Designing a minibinder against ribulose-phosphate 3-epimerase

The site considered here, on ribulose-phosphate 3-epimerase from Planctomycetota, is a chemically mixed surface built largely from loops. Aromatic and aliphatic side chains lie beside polar groups and glycine-rich backbone, so a helical binder must cover nonpolar surface without stranding groups that need hydrogen bonds. All structures and binding effects described below are computed, and none has been measured.

The target sequence, possibly one domain of the enzyme, is: MAAITVLPSLLSADFSRLAEELERCEAAGARRLHVDVMDGHFVPNLTFGPFIIEAMRRSTKLPLDVHLMISDPVRYARDFRSAGADAITIHVEAVGPRDIATAIDRVRVTGAQVGLAFNPDTDPELWFPHFHTVDLVMFMTVYPGFGGQAFIPQVRPRIRATRSAFPSLAIQVDGGINRDTIPLVVTDGADRLVTGNAFFKDADPAGFLRWAEACKPARSRE

The starting 89-residue binder is: NRSQRLKAQQVRGVEIAIEYFKQGYKKATDPELKRQHKKFEKRYKRLLKKVKKSGGFDWSLFVEYMKGLNDYSSFMEKFNKKQEKKAKQ

The two are predicted to dock like this:
């Protein structure tokens, strides 16, 4: 089983000192970074697209895990890849079941790793046939948009079912992931933990990261 | 022009945030929550004026936008944690 990985979310970073913030993530031991892209249509928030990825790429060699919360993710996938995205995760709700196989292929041909994201209300089982063709799945444990929302525990059974069906799949969680919820989602089978303020506002970010990555999933004792 | 497209997106983003904070104010019953949503609404209204006056996309105004989102997220996390503790008592 892959090691637990914390992905600091750059939504929580200080953009006035972006290069310094990225250096601090690396020095703390982060091995991947998470970037949220929102278009104001799919979600009620807006962040800017590829130019942010370009700015980050200039300052870090760490893998950039780009989460597209946008209405037409396939249209823009190549732009994000060219800007420096290493993984591109698209929402199944933005595409639909009839088109998802094509969308996965379209993202993969850019050269990026491919992820599928699920809002809290979306049952992943309809989409399981496609999970063999992607590199990761991501469960939103809050509704996407503005930050600071409370963790939605009703997502936990879906994480467990997915890990049971796909023992080796990378399973990422985003939203309300902190010292209280990390043990829960790791027990459920998540192995990629997107953290915002829980990382950036911790008194000891390196210690937080080491603690979180030392959590043991139940299946590692099998 | 890329700078003008990015400025237009910034204007739209600030307008969306203002509306989000207005709705949060209307929905809130907790006095602190109402006060904070009004505070962020006013903050983003001031930012909107700055963005509209700029000649194109301005990184420092983008930094202000993102800092406000971060500040709001931090407040909401603290507020929700406090409410969770009260519910357990």
């Amino acid at each position: 089983m892959a090691a637990i990985t914390v992905l600091p979310s750059l939504l929580s970073a200080d953009f006035s000192r972006l290069a310094e913030e990225l250096e601090r993530c690396e020095a703390a031991g982060a091995r991947r970074l998470h970037v949220d892209v929102m278009d104001g249509h799919f979600v009620p928030n807006l962040t800017f697209g590829p130019f942010i990825i370009e700015a980050m790429r200039r300052s870090t060699k760490l893998p950039l895990d780009v989460h597209l919360m946008i209405s037409d993710p396939v249209r823009y996938a190549r732009d994000f890849r060219s800007a420096g995205a290493d993984a591109i995760t698209i929402h199944v709700e933005a595409v639909g079941p009839r088109d998802i196989a094509t969308a996965i292929d379209r993202v993969r041909v850019t050269g990026a790793q491919v992820g599928l994201a699920f809002n809290p209300d979306t049952d992943p089982e309809l989409w399981f046939p496609h999970f063999h063709t992607v590199d990761l799945v991501m469960f939103m444990t809050v509704y996407p948009g503005f930050g600071g929302q409370a963790f939605i525990p009703q997502v936990r059974p879906r994480i467990r079912a997915t890990r049971s069906a796909f023992p080796s799949l990378a399973i990422q969680v985003d939203g309300g992931i902190n010292r209280d919820t990390i043990p829960l989602v790791v027990t459920d089978g998540a192995d990629r933990l997107v953290t915002g303020n829980a990382f950036f506002k911790d008194a000891d970010p390196a210690g937080f990261l080491r603690w979180a990555e030392a959590c043991k999933p139940a299946r590692s004792r099998e | 022009n890329r700078s003008q497209r990015l400025k237009a997106q910034q204007v739209r983003g600030v307008e969306i945030a203002i509306e989000y904070f207005k709705q949060g104010y209307k929905k809130a019953t907790d006095p602190e929550l109402k006060r904070q949503h009004k505070k962020f609404e006013k903050r983003y209204k001031r930012l909107l004026k700055k963005v509209k006056k700029s000649g194109g996309f301005d990184w420092s105004l983008f930094v202000e936008y993102m800092k406000g989102l971060n500040d709001y997220s931090s407040f909401m996390e603290k507020f929700n944690k406090k409410q969770e503790k009260k519910a357990k008592q």

The binder meets the target through its first and third helices and a loop residue, Phe57. Each mutant is built on and compared with the baseline, the best design up to that point. Swaps always refer to binder residues.

Phe62→Leu is predicted to bind more weakly than the starting design. In the third helix, Phe62 rests against the target's Phe15, Phe48, Phe51 and Ile52, whereas the mutant has no reliably modelled pose. Leucine is hydrophobic too, but probably lacks the breadth to fill this aromatic patch.

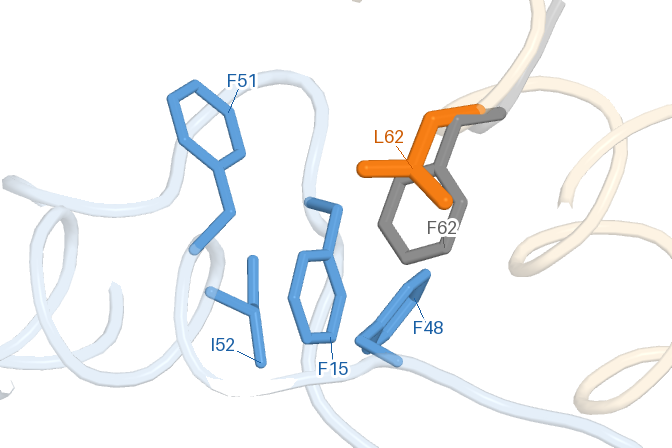
Phe62→Leu beside target Phe15, Phe48, Phe51 and Ile52, with the old side chain gray, the new one orange and target residues blue. Only one of the repeated predictions is pictured each time, with dashes for its possible hydrogen bonds; the discussion ignores those that don't recur across predictions.

With Phe57→Val/Val63→Met, predicted affinity is much lower. Phe57 originally covers the target's Phe51, and Val63, in the third helix, meets target Phe15 and Ser16. The mutant cannot be placed with confidence, and a lost ring and a crowding methionine are both plausible causes.

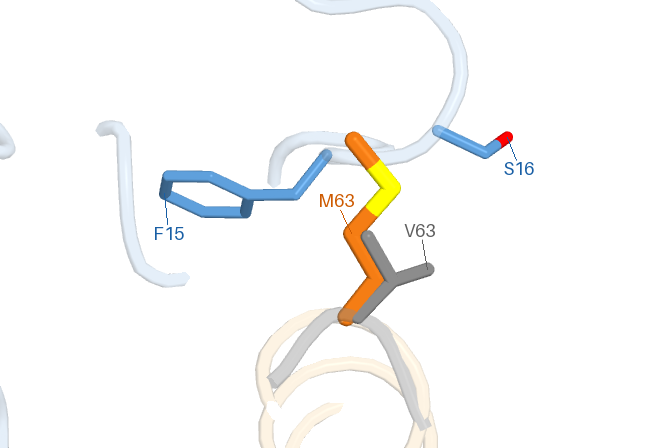
Val63→Met near target Phe15 and Ser16, superimposed on the baseline pose.

Gln9→Glu/Ser73→Ala scores above the baseline and replaces it. In the first helix, Gln9 only grazes the target's Leu46, while glutamate lies against target Phe48. In the third, alanine keeps the contact with target Gly147 but gives up serine's hydrogen bond to the backbone of Gly148. Alanine's preference for helices may help, although neither swap can be credited separately.

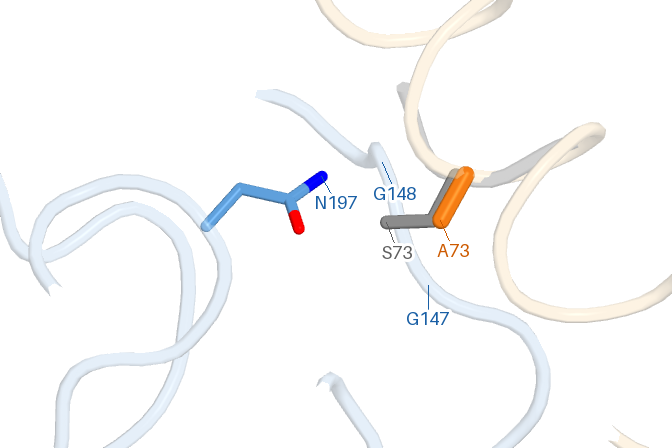
Ser73→Ala beside target Gly147, Gly148 and Asn197.

Phe57→Arg/Phe62→Leu is predicted to bind far more weakly. Both rings adjoin the target's Phe51, with Phe62 also reaching Phe15 and Phe48, and without them no dependable pose emerges. A charged arginine seems a poor partner for this oily surface, but the leucine is already suspect.

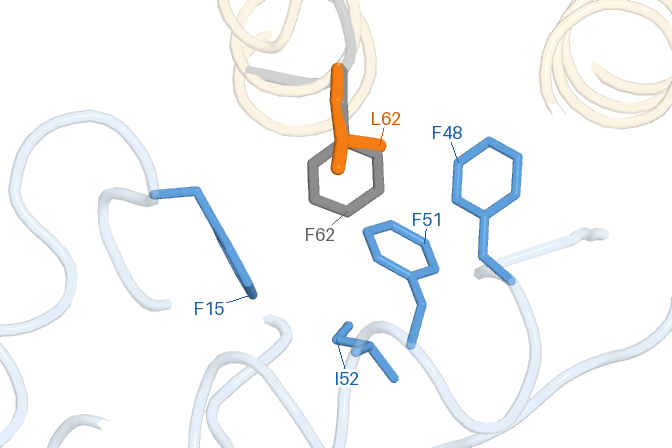
Phe62→Leu near target Phe15, Phe48, Phe51 and Ile52, superimposed on the baseline pose.

Tyr20→Glu leaves predicted affinity essentially unchanged, and the baseline stands. Like tyrosine, glutamate at this first-helix position lies against the target's Pro44 and Phe146, though binder Glu77 loses touch with target Asn197. Glutamate's methylene groups may supply enough contact to make a ring optional.

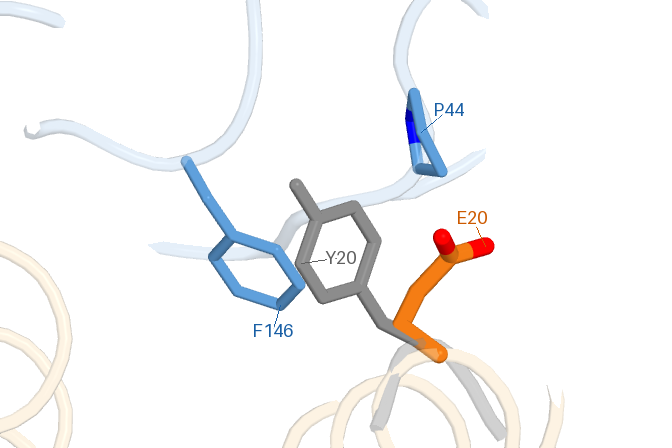
Tyr20→Glu beside target Pro44 and Phe146.

Phe62→Leu, now made on the baseline carrying Glu9 and Ala73, scores far below it. Phenylalanine's packing against the target's Phe15, Phe48 and Phe51 again gives way to an uncertain pose. Since the swap is made alone, the loss can be assigned to position 62.

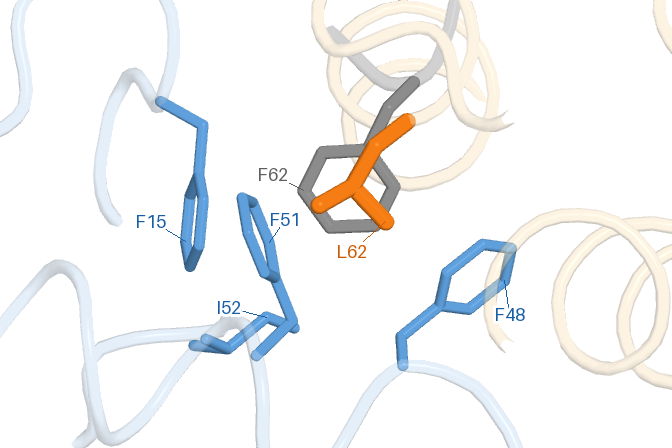
Phe62→Leu with target Phe15, Phe48, Phe51 and Ile52.

For Glu9→Tyr/Ala73→Lys, predicted affinity is lower. Tyrosine preserves the contact with the target's Phe48, and lysine stays against target Gly147 while adding a hydrogen bond to Ser12. Binder Asn70 also gains a bond to the backbone of target Leu11. These contacts do not explain the decline, though confining a long, charged side chain could carry a cost.

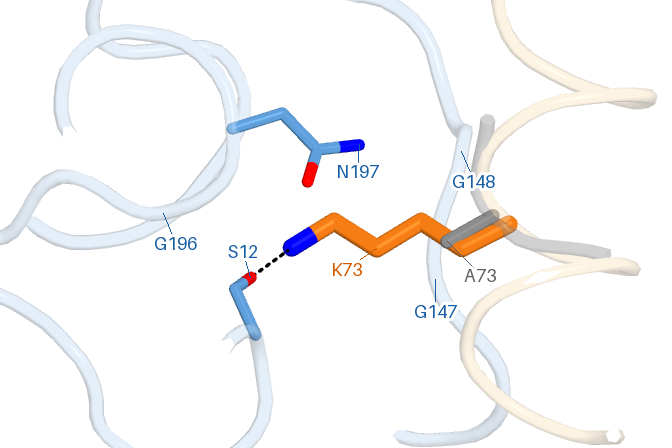
Ala73→Lys among target Ser12, Gly147, Gly148, Gly196 and Asn197.

Tyr20→Ile/Phe57→Ala falls far below the baseline in predicted affinity. The original rings meet the target's Pro44 and Phe146, and its Phe51, respectively; the mutant finds no convincing pose. Because position 20 accepts glutamate, suspicion falls on the loss of Phe57, although β-branched isoleucine may also suit the helix poorly.

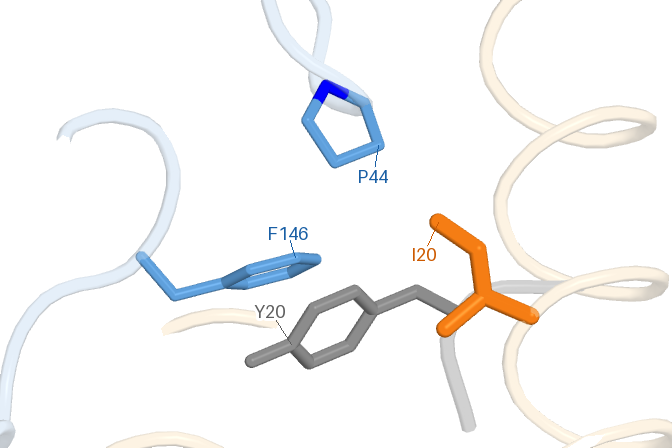
Tyr20→Ile beside target Pro44 and Phe146.

Tyr65→Gln is predicted to bind more tightly and becomes the baseline. From the third helix, tyrosine hydrogen-bonds to the target's Asn45 and the backbone of Leu46, and leans on Phe48. Glutamine merely brushes Leu46. The lost contacts cannot account for a gain, but the bulky ring may have hindered the seating of its neighbours.

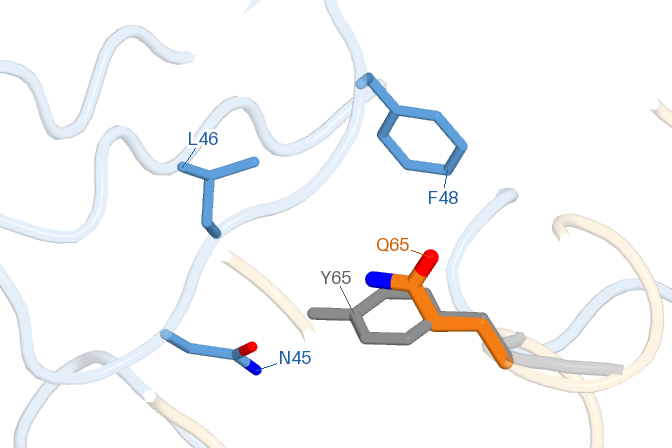
Tyr65→Gln beside target Asn45, Leu46 and Phe48.

Leu69→Gln scores level with the baseline and is not adopted. Glutamine maintains this third-helix position's contact with the target's Phe146 and adds a hydrogen bond to Asn45, while binder Lys81 forms a salt bridge with target Asp180. The new polar interactions may only repay the cost of removing water from the amide.

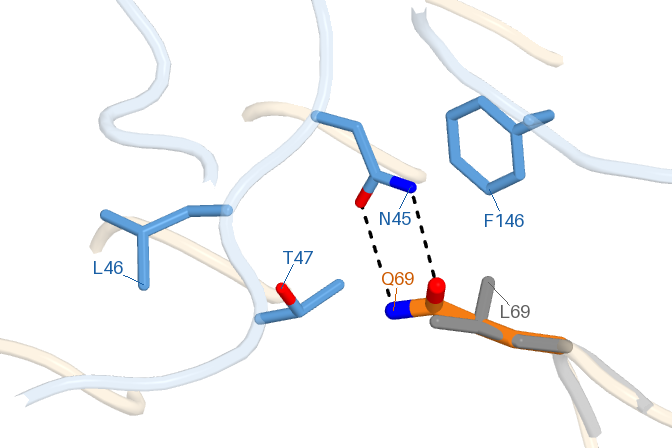
Leu69→Gln among target Asn45, Leu46, Thr47 and Phe146.

Predicted affinity drops sharply with Phe62→Leu/Asn80→Tyr. Leucine here touches the target's Phe48 and Phe51 but misses Phe15 and Ile52, which phenylalanine reaches. Farther along the helix, tyrosine exchanges asparagine's hydrogen bond to the backbone of target Gly148 for a glancing contact with Gly148 and Gln149. Binder Ala17 and Glu77 also part from target Phe146 and Asn197, respectively. Given the leucine's earlier effects, the tyrosine's share is unclear.

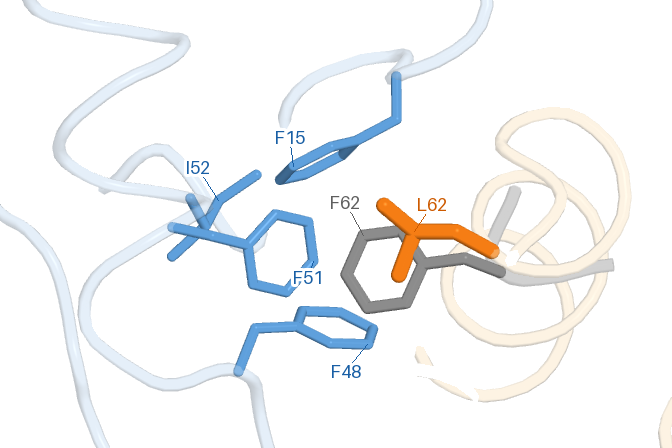
Phe62→Leu amid target Phe15, Phe48, Phe51 and Ile52.

Glu9→Met/Ser74→Lys is expected to bind more weakly. Methionine reaches the target's Phe48, where glutamate in this baseline only skims Leu46. In the third helix, lysine replaces serine's hydrogen bond to target Asn197 with packing against Asn197 and Lys201, bringing like charges together, which may be unfavorable. Binder Glu77 gains a backbone bond to target Gly148, but binder Arg12 loses its bond to the backbone of target Asp39.

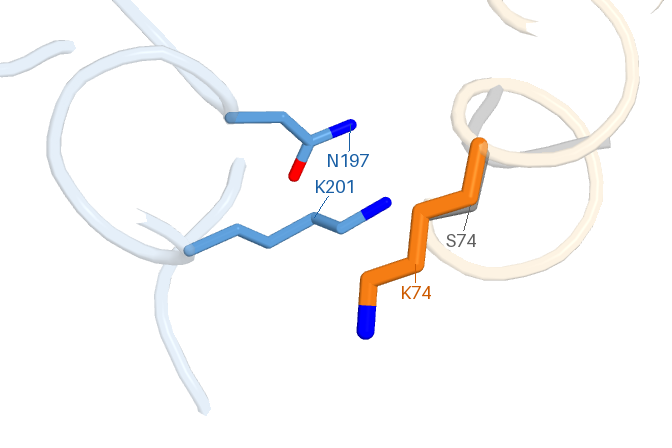
Ser74→Lys beside target Asn197 and Lys201.

Asn70→His/Tyr72→Ala, both in the third helix, scores well below the baseline. Histidine remains against the target's Ser12 but hydrogen-bonds to Asn197 instead of the backbone of Ala13. Alanine cannot sustain tyrosine's contact with target Phe146. Although binder Gln65 gains a bond to the backbone of target Leu46, binder Ala17, Trp59 and Glu77 all lose contacts, suggesting a wider loosening that either swap could cause.

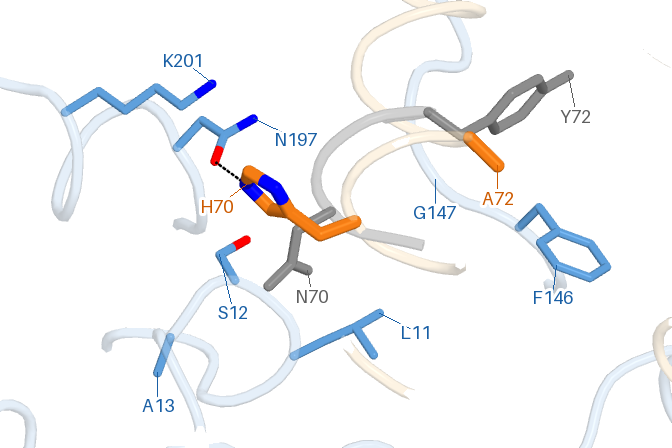
Asn70→His/Tyr72→Ala near target Ser12, Ala13, Phe146 and Asn197.

Leu69→Gly lowers predicted affinity greatly. Leucine lies against the target's Phe146, which glycine scarcely reaches, and new contacts from binder Gln65 and Met66 to target Leu46 and Thr47 do not compensate. Since glutamine is tolerated, the position probably needs side-chain bulk, helix stability or both, and glycine supplies neither.

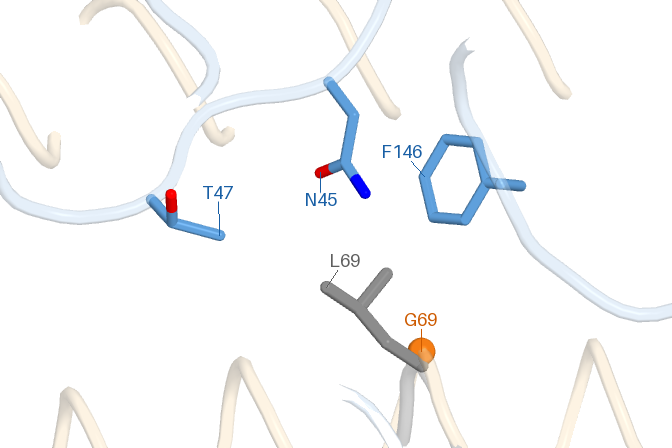
Leu69→Gly beside target Asn45, Thr47 and Phe146.

Phe21→Ile/Leu69→Gln is predicted to bind more weakly. Gln69 still meets the target's Phe146, and the salt bridge from binder Lys81 to target Asp180 reappears. In the first helix, however, isoleucine fails to keep Phe21's contact with target Phe146. As the glutamine alone is neutral on this baseline, losing the ring at 21 is the likely cause.

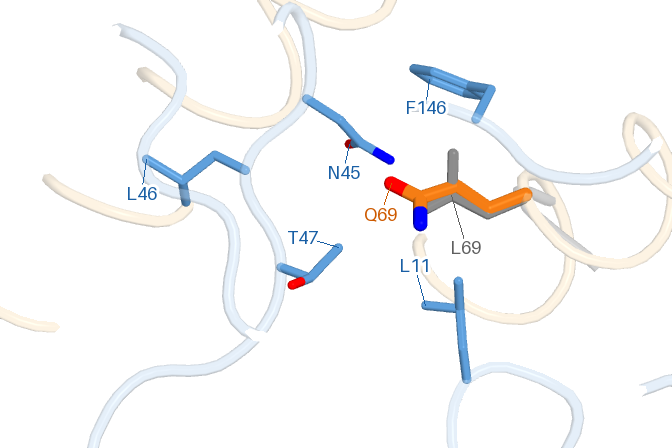
Leu69→Gln among target Leu11, Asn45, Leu46, Thr47 and Phe146.

With Tyr20→Trp/Val63→Ala, predicted affinity is higher, and both swaps enter the baseline. Tryptophan spans the target's Pro44 and Phe146, where tyrosine in the preceding baseline meets only Phe146, and alanine retains valine's contacts with target Phe15 and Ser16. Binder Arg2 and Trp59 gain contacts with target Phe51 and Leu18, respectively, while binder Ile16 leaves target Pro44. The broader ring may cover more surface, or the smaller residue may let the helix settle closer; the pair does not distinguish these.

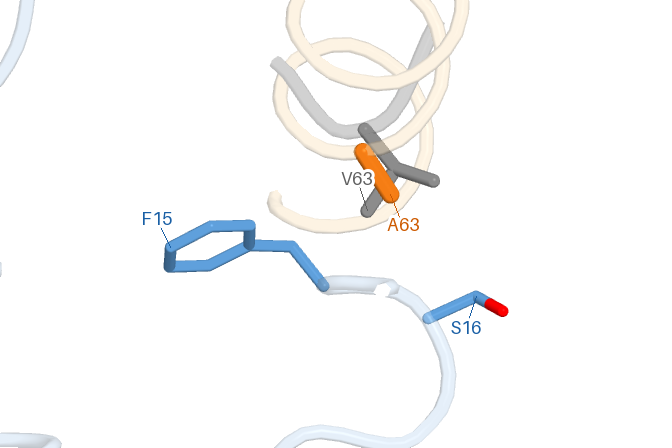
Val63→Ala beside target Phe15 and Ser16.

Phe57→Gln/Met66→Ser scores far below the baseline. Phe57 shields the target's Phe51, and Met66, in the third helix, lies against target Phe15 and Phe48. With polar replacements the pose becomes uncertain, presumably because both withdraw nonpolar cover from the same patch.

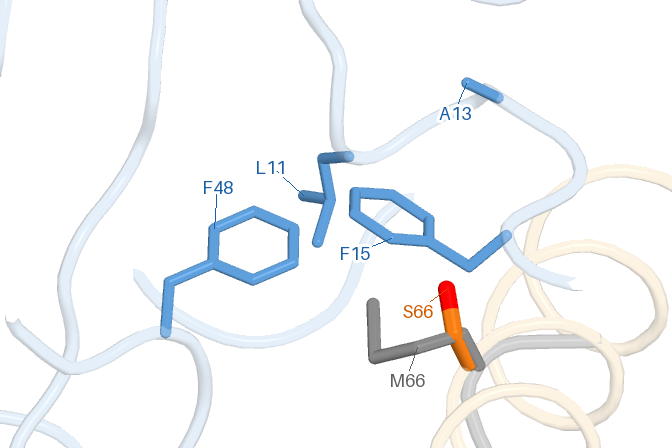
Met66→Ser near target Leu11, Ala13, Phe15 and Phe48.

Ala17→Tyr/Trp20→Met, both in the first helix, is predicted to bind much more weakly. Tyrosine keeps alanine's contact with the target's Phe146 and adds hydrogen bonds to Asn45 and the backbone of Leu46, while methionine keeps target Phe146 but loses Pro44. Binder Leu6, Gln10 and Phe57 move onto target Phe48 as binder Met66 leaves it, and binder Phe21 and Leu69 lose target Phe146. This rearrangement suggests that tyrosine acts as a wedge, though the methionine may contribute.

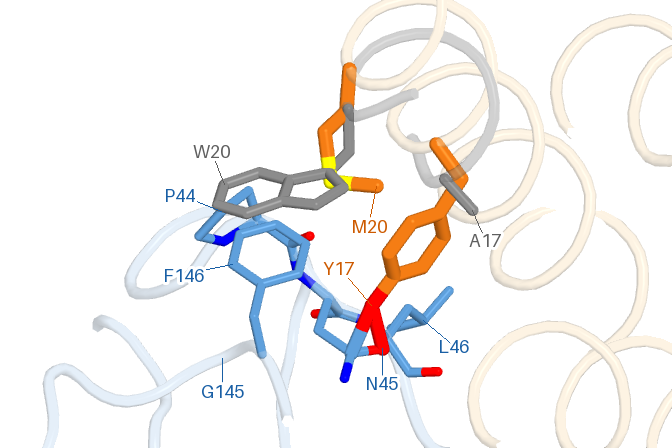
Ala17→Tyr/Trp20→Met among target Pro44, Asn45, Leu46, Gly145 and Phe146.

The best design overall carries Gln9→Glu/Tyr20→Trp/Val63→Ala/Tyr65→Gln/Ser73→Ala. It has a confidently modelled interface and is predicted to bind far more tightly than the starting design.

Its sequence is: NRSQRLKAEQVRGVEIAIEWFKQGYKKATDPELKRQHKKFEKRYKRLLKKVKKSGGFDWSLFAEQMKGLNDYASFMEKFNKKQEKKAKQ

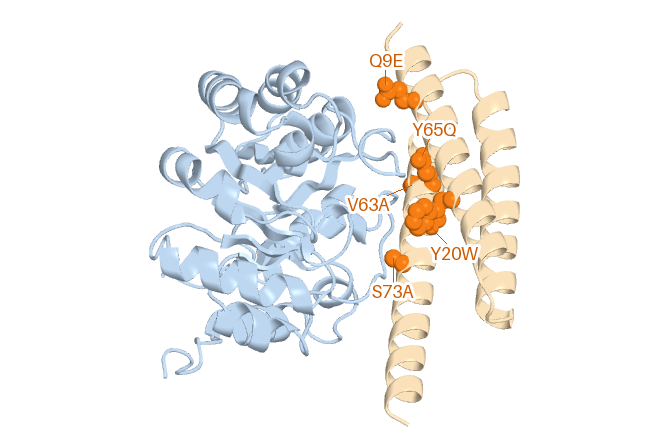
The final complex, with the target pale blue, the binder pale orange and side chains that differ from the start as orange spheres.

The predictions favor a binder that covers two nonpolar regions. The target's Phe15, Phe48, Phe51 and Ile52 are met by binder Phe57, Trp59, Phe62 and Met66. Phenylalanine is clearly preferred to leucine at 62, and every mutant lacking Phe57 fares much worse, although that swap is never made alone. The target's Phe146 is surrounded by binder Ala17, Trp20, Phe21, Leu69 and Tyr72. Here the models favor keeping rings at 21 and, less certainly, 72, with leucine or glutamine at 69; position 20 is more permissive.

Alanine at binder positions 17, 63 and 73 accompanies the best predictions, though on the evidence of paired swaps, and glutamine is preferred to tyrosine at 65. Compact polar residues appear to suit the rim, where binder Asn70, Ser74 and Asn80 hydrogen-bond to target Ala13, Asn197 and Gly148, respectively. The predictions argue against stripping hydrophobic cover from the aromatic patch, placing glycine at 69 and, more tentatively, crowding the small positions or setting lysine beside target Lys201. Extra hydrogen bonds alone do not reliably raise predicted affinity at this site.